Side-chain swaps in a minibinder against the Klausavirus head-to-tail adaptor

The target was the head-to-tail adaptor from Klausavirus: MTTVWSWLVLARVSRLVRDIRTGEGTDDAHRGYEGMRLAVAEAISHACAPDGLNWPREDAKLLAVLERDGHSIPVDSAPYGSVVETTSGRLGMVTNGGLIESNGDALSVVPREPGRWVRAWLIPGVSYFGKATT

The starting design was an 88-residue minibinder: SSLEEEIQKAREEIGNLIINYLLNDSDEEEEEIVEKILKISKKVIKKHGLDKLPQEFEEIREEFLESEDLTLEDVVEKMISKIEEANQ

Modelled complex:
């Protein structure tokens, strides 16, 4: 079974966040980022693909996979690199200081607000470690 | 604490270092981050007597410095892979 460490998935998503924010990266990277600006699932799919984990690129489809196959966890226990559904119905990835989310224009870290995280999952095939920092 | 436990702690420390660098506006250059990664990794291998790995880590560092295509995450994966190979 193929596995990947959560820190690596989060680092790859974080690099996309940085590249989108700064406008840096190759022309190939720029051409590939449009979907990732719109959906965190696309960024997760991109981050997991080198390790053979083929996730849906659309948030609704990724959510369905997580509901079926993901390890549901309490939101207050969500570790770095896990996935959260917010009150808006959108997905984000847990990181230091909050949640990586799309605002329709960019991926960015949104600080956690009380009551905003409604469900959380560990991603199948990803190995998690460390404490959640909520 | 076993080698596996020390590798896990190093992964967490290195992961946080990289993630904070990527998500925050940092004045540091990537070369400086690689040096911090090497320092953390060398502590693990020194504690467990893996004498050949320092040379392999320096080769990875040189590859990173000479290549435009390697990322910090690539460097870490290469180092962890070498540690895991040596532990087999």
């Amino acid at each position: 079974m193929t596995t990947v460490w959560s820190w690596l998935v989060l680092a790859r998503v974080s690099r996309l966040v940085r590249d989108i924010r700064t406008g840096e990266g190759t022309d190939d990277a720029h051409r590939g980022y449009e979907g990732m600006r719109l959906a965190v699932a696309e960024a997760i799919s991109h981050a997991c693909a080198p390790d053979g984990l083929n996730w849906p690129r659309e948030d609704a489809k990724l959510l369905a996979v997580l509901e079926r196959d993901g390890h549901s966890i309490p939101v207050d226990s969500a570790p770095y690199g896990s996935v959260v559904e917010t009150t808006s119905g959108r997905l984000g990835m847990v990181t230091n200081g909050g949640l990586i989310e799309s605002n329709g224009d960019a991926l960015s870290v949104v600080p956690r607000e009380p009551g905003r995280w409604v469900r959380a999952w560990l991603i199948p095939g990803v190995s998690y470690f460390g404490k959640a920092t909520t | 604490s076993s080698l596996e436990e020390e590798i896990q702690k190093a992964r967490e420390e290195i992961g946080n270092l990289i993630i904070n660098y990527l998500l925050n506006d940092s004045d540091e250059e990537e070369e400086e981050i690689v040096e911090k990664i090497l320092k953390i990794s060398k502590k693990v291998i020194k504690k467990h007597g893996l004498d050949k790995l320092p040379q392999e880590f320096e080769e990875i560092r040189e590859e990173f410095l000479e290549s435009e295509d390697l990322t910090l995450e690539d460097v870490v994966e290469k180092m962890i892979s070498k540690i895991e190979e040596a532990n087999q």

All structures and effects on binding described here were computed predictions, presumably reasonable but never measured.

The first mutant carried L22Y, in the binder's first helix, where Leu22 had rested against target Ala11, Ser14 and Arg15. The modelled interaction became stronger, and the swap was kept. Tyr22 retained those contacts, reached target Arg18 and formed a backbone hydrogen bond to target Arg21. Binder Glu30 gained a salt bridge to Arg18, while binder Asn20 and Tyr21 lost their bonds to the target. The larger ring probably covered more of this arginine-rich helix.

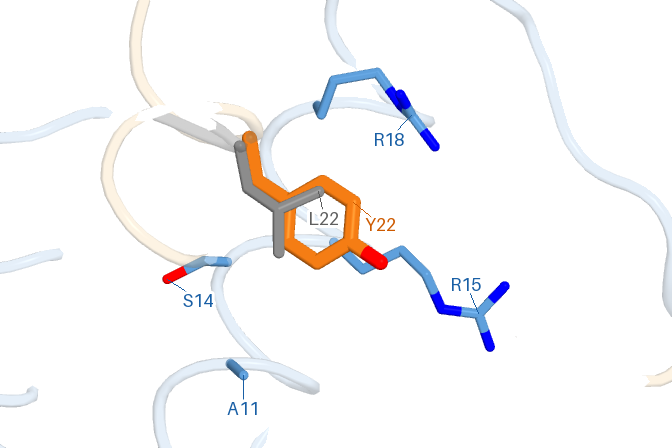
L22Y beside target Ala11, Ser14, Arg15 and Arg18, with the old side chain gray, the new one orange and target residues blue. These views use one predicted model apiece and draw its polar contacts as dashes; some don't hold up in repeat predictions, and the text doesn't count them.

Y22T exchanged that tyrosine, which spanned target Ala11 to Arg18, for threonine. The modelled interaction was much weaker, and the binder could not be placed reliably. A short, beta-branched residue presumably covered too little surface and suited the helix poorly.

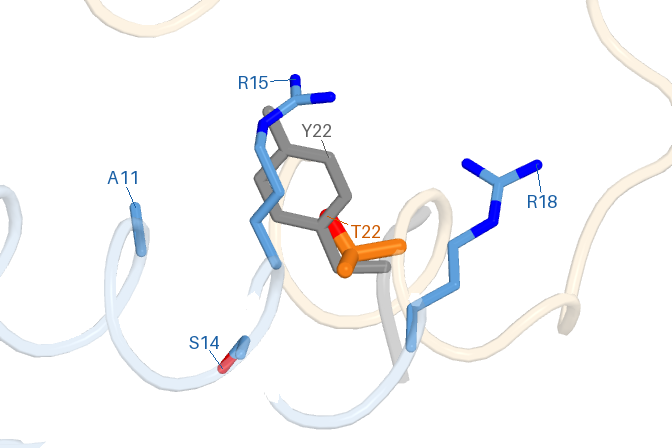
Y22T with target Ala11, Ser14, Arg15 and Arg18.

The next mutant combined Q8K and E77R. Binder Gln8 had lain against target Phe129, and Glu77, in the binder's fourth helix, against target Leu8. Together the swaps weakened the predicted interaction. Lys8 only grazed Phe129, and Arg77 only grazed target Leu8 and His46, so looser packing at either site may have been responsible.

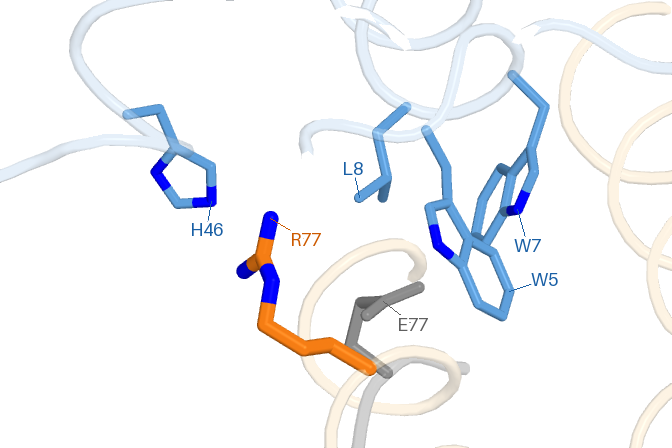
E77R with target Trp5, Trp7, Leu8 and His46.

Y22E and E73R replaced the binder's tyrosine on the target helix and its Glu73, which touched target Leu8 and Ala11. A far weaker modelled interaction resulted, with no dependable arrangement of the two chains. Losing the ring and adding positive charge near the target's arginines were both plausible causes.

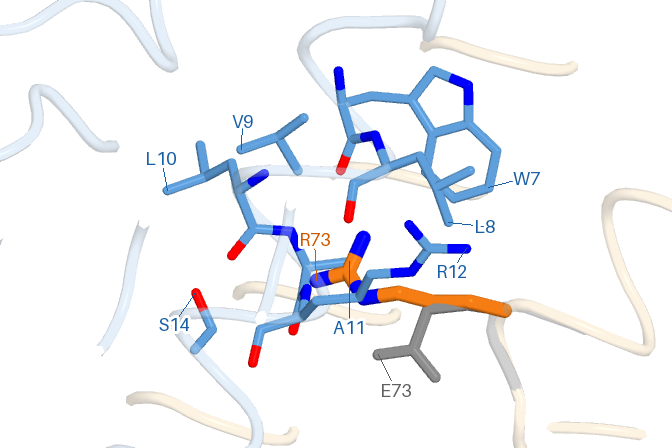
E73R, laid onto the earlier design's pose, with target residues including Trp7, Leu8, Ala11 and Arg12.

Q8H and L23R altered the glutamine beside target Phe129 and a leucine nestled among target Ser14, Val17, Thr95 and Val109. The interaction weakened in the model. Binder His8 lay against target Trp5, while Arg23 hydrogen-bonded to the backbone of target Asn96 but kept only Val109 of the leucine's partners. The salt bridge from binder Glu30 to target Arg18 also disappeared. The new polar bond may not have repaid the lost packing.

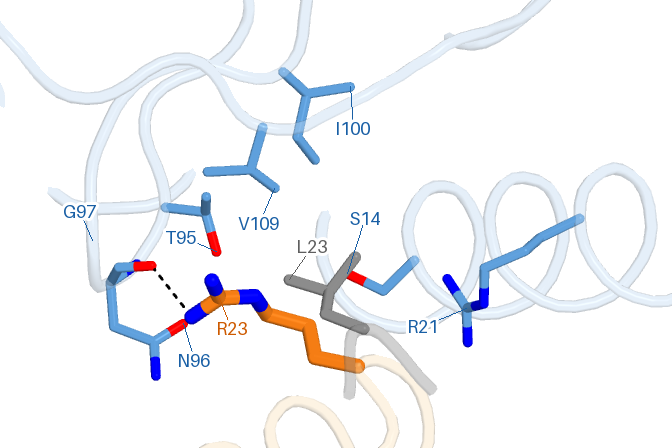
L23R with target Ser14, Arg21, Thr95, Asn96, Ile100 and Val109.

I18V shortened a first-helix isoleucine that only brushed target Trp7 and Ala11. The modelled interaction was essentially unchanged, and the swap was not kept. Val18 still brushed Ala11, although binder Glu73 lost contact with that residue. The missing methyl group apparently mattered little.

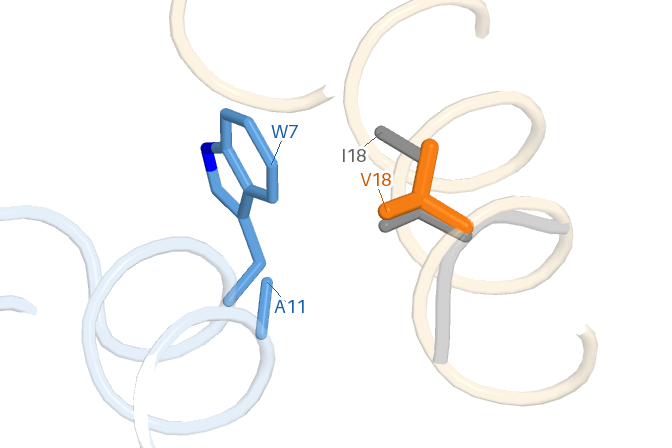
I18V near target Trp7 and Ala11.

L23K and N24H changed the leucine lodged by target Val17 and Val109, and the adjacent loop asparagine, which scarcely reached target Arg21. The predicted interaction became much weaker, and no reliable complex emerged. A charged lysine probably fitted the leucine's largely nonpolar site badly, though the histidine may have contributed.

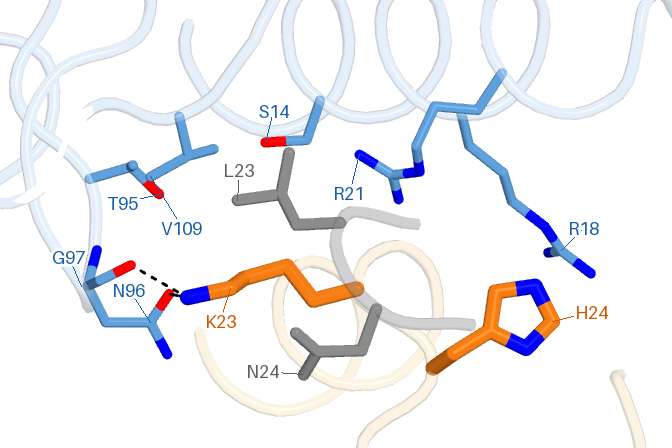
L23K and N24H with target Ser14, Arg18, Arg21, Thr95, Asn96 and Val109.

I19L replaced a first-helix isoleucine that sat against target Leu10 and Ala11. This mutant had a weaker modelled interaction than the best design so far. Leu19 retained only Leu10, and binder Leu23 lost its backbone hydrogen bond to target Arg21. Because the two side chains are isomers, shape seemed to matter here beyond hydrophobicity.

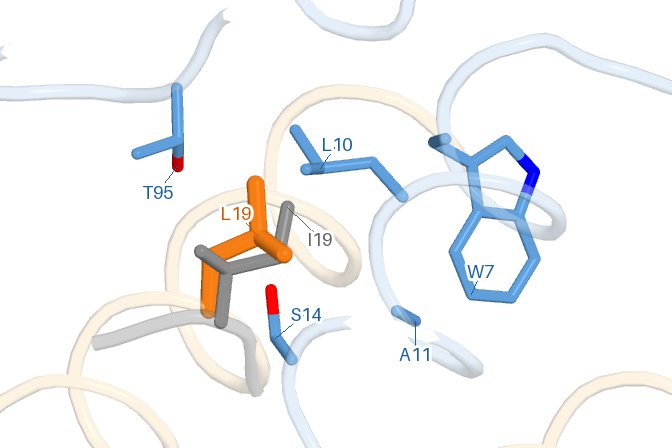
I19L with target Trp7, Leu10, Ala11, Ser14 and Thr95.

S2T and R11V were made together. Binder Ser2 had no lasting contact with the target, and Arg11, in the first helix, leaned on target Trp5. The modelled interaction grew stronger, and both swaps joined L22Y. Thr2 remained uninvolved, whereas Val11 met target Trp5, Trp7 and Phe129, and binder Ile80 also reached Trp5. A compact nonpolar residue among these aromatic rings offered a likely explanation, but neither swap was tested alone.

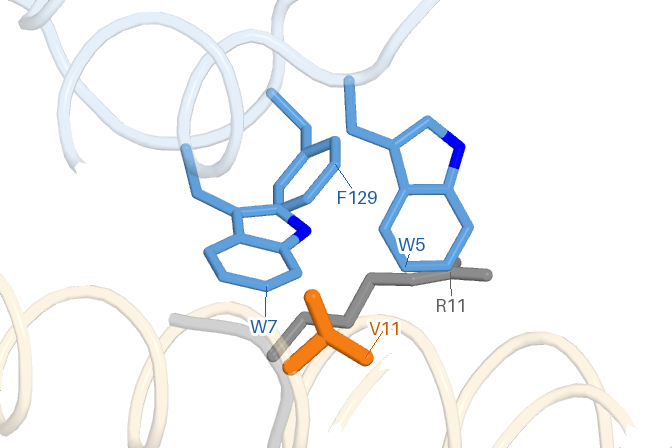
R11V with target Trp5, Trp7 and Phe129.

In the binder's second helix, E30D shortened the glutamate that formed a salt bridge with target Arg18. The swap strengthened the predicted interaction and was carried forward. Asp30 made the same bridge, so the contacts did not explain the gain. The shorter side chain may have given up less freedom in pairing.

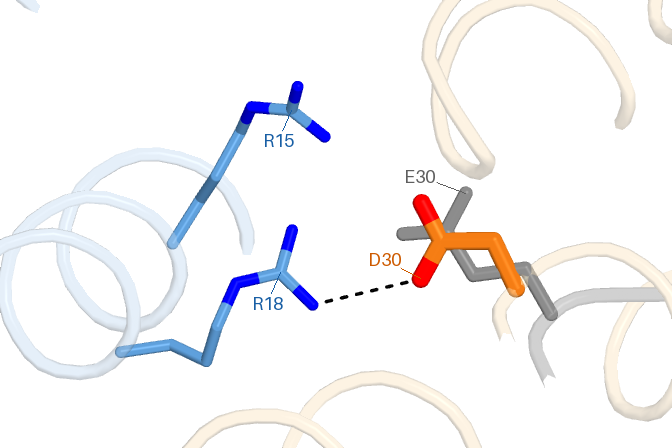
E30D with target Arg15 and Arg18.

I19V and Y22F trimmed the isoleucine on target Leu10 and Ala11 and removed the hydroxyl from Tyr22, which in the best design so far also hydrogen-bonded to target Arg15. The modelled interaction weakened sharply. Val19 lost Ala11, and Phe22 kept the ring's packing but not the bond to Arg15, which now paired with binder Glu73 and left binder Thr71. Either small deletion, or both, could have been responsible.

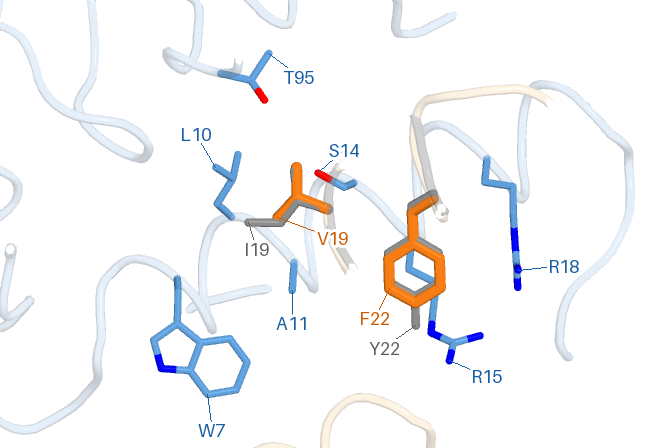
Y22F and I19V with target residues including Leu10, Ala11, Ser14, Arg15 and Arg18.

N16Q lengthened a first-helix asparagine in glancing contact with target Tyr80. The predicted interaction stayed about the same, and asparagine was retained. Gln16 touched Tyr80 just as lightly, suggesting a peripheral position.

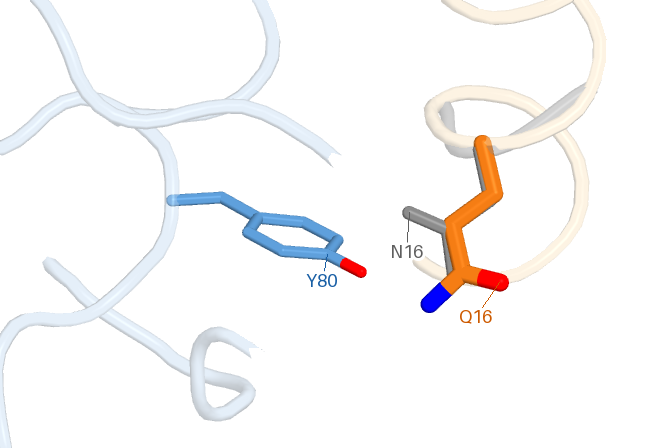
N16Q near target Tyr80.

D30Q put a neutral amide in place of the aspartate paired with target Arg18. In the model, the interaction became far weaker. Gln30 found no steady partner, binder Ile19 and Tyr22 lost target Ala11, and binder Leu23 lost target Ser14. New contacts from binder Ile18, Glu73 and Glu77 did not compensate. The negative charge, shared by aspartate and glutamate, probably helped hold the binder in register.

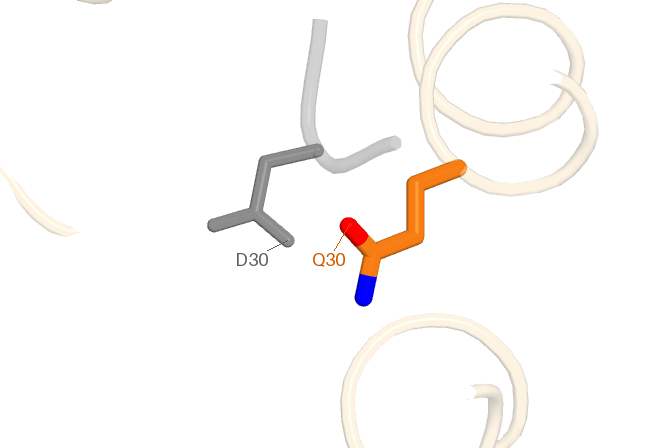
D30Q, with the old binder laid onto the new pose and no target residue close enough to be drawn.

I18G removed the side chain that lightly touched target Trp7 and Ala11. The modelled interaction was greatly weakened, leaving the binder's placement uncertain. Such faint contacts could hardly account for this. Since valine had been tolerated, glycine more likely destabilized the helix or the binder's own core.

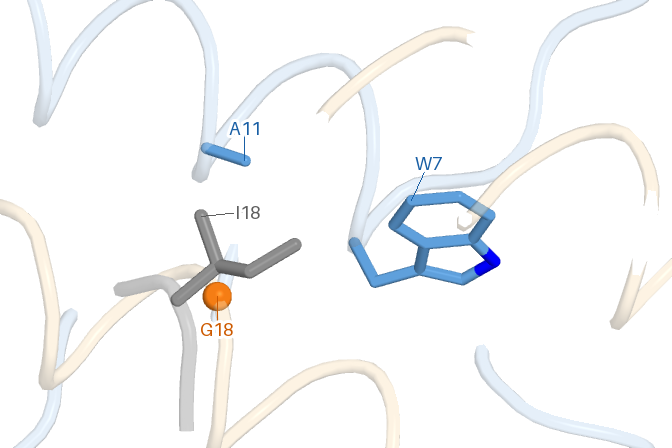
I18G near target Trp7 and Ala11.

E12D shortened a first-helix glutamate lying against target Phe129. There was no appreciable change in the predicted interaction, and the swap was set aside. Asp12 made no persistent contact, which suggested that the glutamate's packing contributed little.

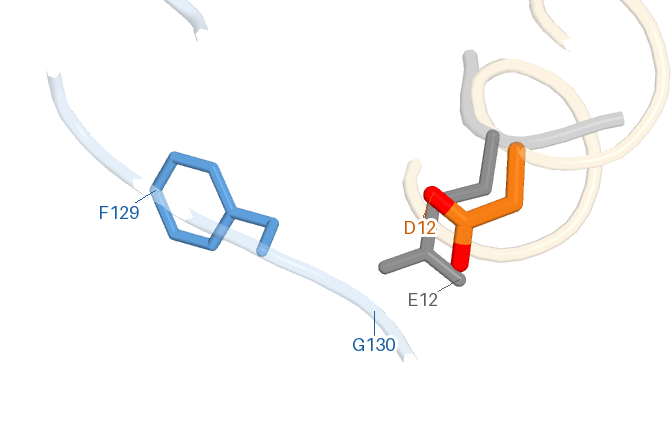
E12D with target Phe129 and Gly130.

Y22W and E73M replaced the tyrosine bonded to target Arg15 and Arg21 and the glutamate then resting on target Trp7 and Leu8. The pair made the modelled interaction much weaker. Trp22 covered the same residues as tyrosine but made neither hydrogen bond, and Met73 touched target Leu8, Ala11 and Arg12. Binder Asp30 lost its bridge to target Arg18. The bulkier ring may have disturbed these polar contacts, although its effect could not be separated from the methionine's.

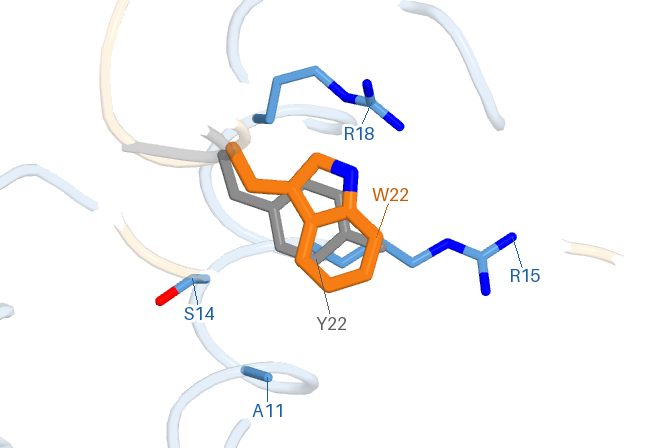
Y22W with target Ala11, Ser14, Arg15 and Arg18.

Y21H and E73K changed a first-helix tyrosine that only skimmed target Arg18 and, again, the glutamate on target Trp7 and Leu8. The predicted interaction was far weaker, with no trustworthy placement of the binder. As with the E73R mutant, repulsion from the target's arginines was plausible, but neither charge reversal was made alone.

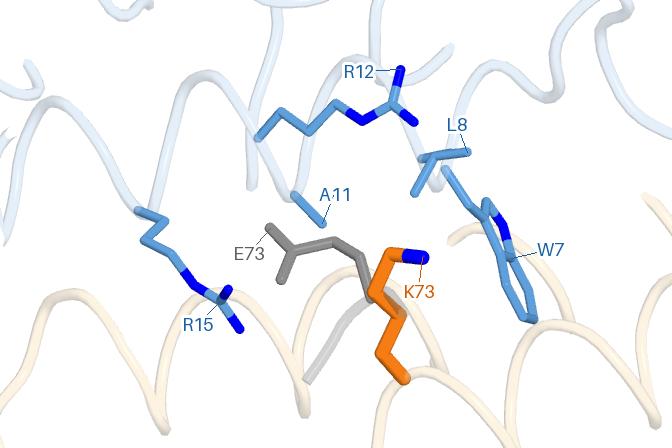
E73K with target Trp7, Leu8, Ala11, Arg12 and Arg15.

The best design overall carried S2T, R11V, L22Y and E30D, and its modelled interaction was much stronger than that of the starting design: STLEEEIQKAVEEIGNLIINYYLNDSDEEDEEIVEKILKISKKVIKKHGLDKLPQEFEEIREEFLESEDLTLEDVVEKMISKIEEANQ

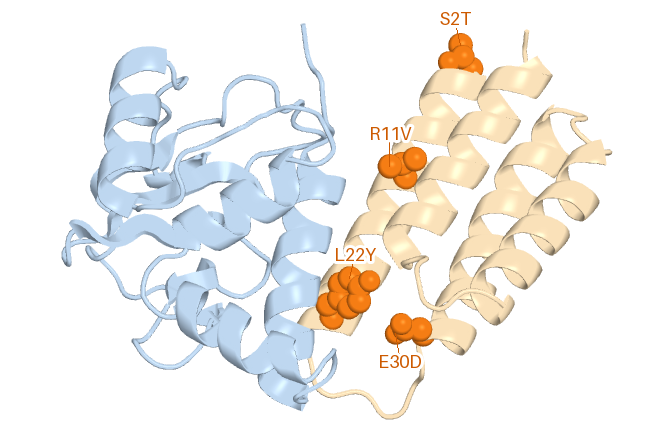
The final complex, with the target pale blue, the binder pale orange and the side chains that differ from the start as orange spheres.

Overall, the predictions favored a binder that laid closely fitting side chains along the target helix from Trp7 to Arg21 and met its arginines with acids. At the center were binder Ile19 on target Leu10 and Ala11, binder Tyr22 supplying both a ring and a hydrogen bond to target Arg15, and binder Leu23 among target Val17, Thr95, Ile100 and Val109. Position 30 favored an acid, preferably aspartate, facing target Arg18, while binder Asp25 and Glu77 paired with target Arg21 and Arg12. A small nonpolar residue at binder position 11 appeared to suit the aromatic patch around target Trp7.

Conservative swaps at binder positions 12, 16 and 18 made little predicted difference. The predictions disfavored glycine at 18, leucine at 19, threonine at 22 and a neutral amide at 30. On the less direct evidence of double mutants, they also argued against phenylalanine, tryptophan or glutamate at 22, and against positive charge at 23, 73 or 77.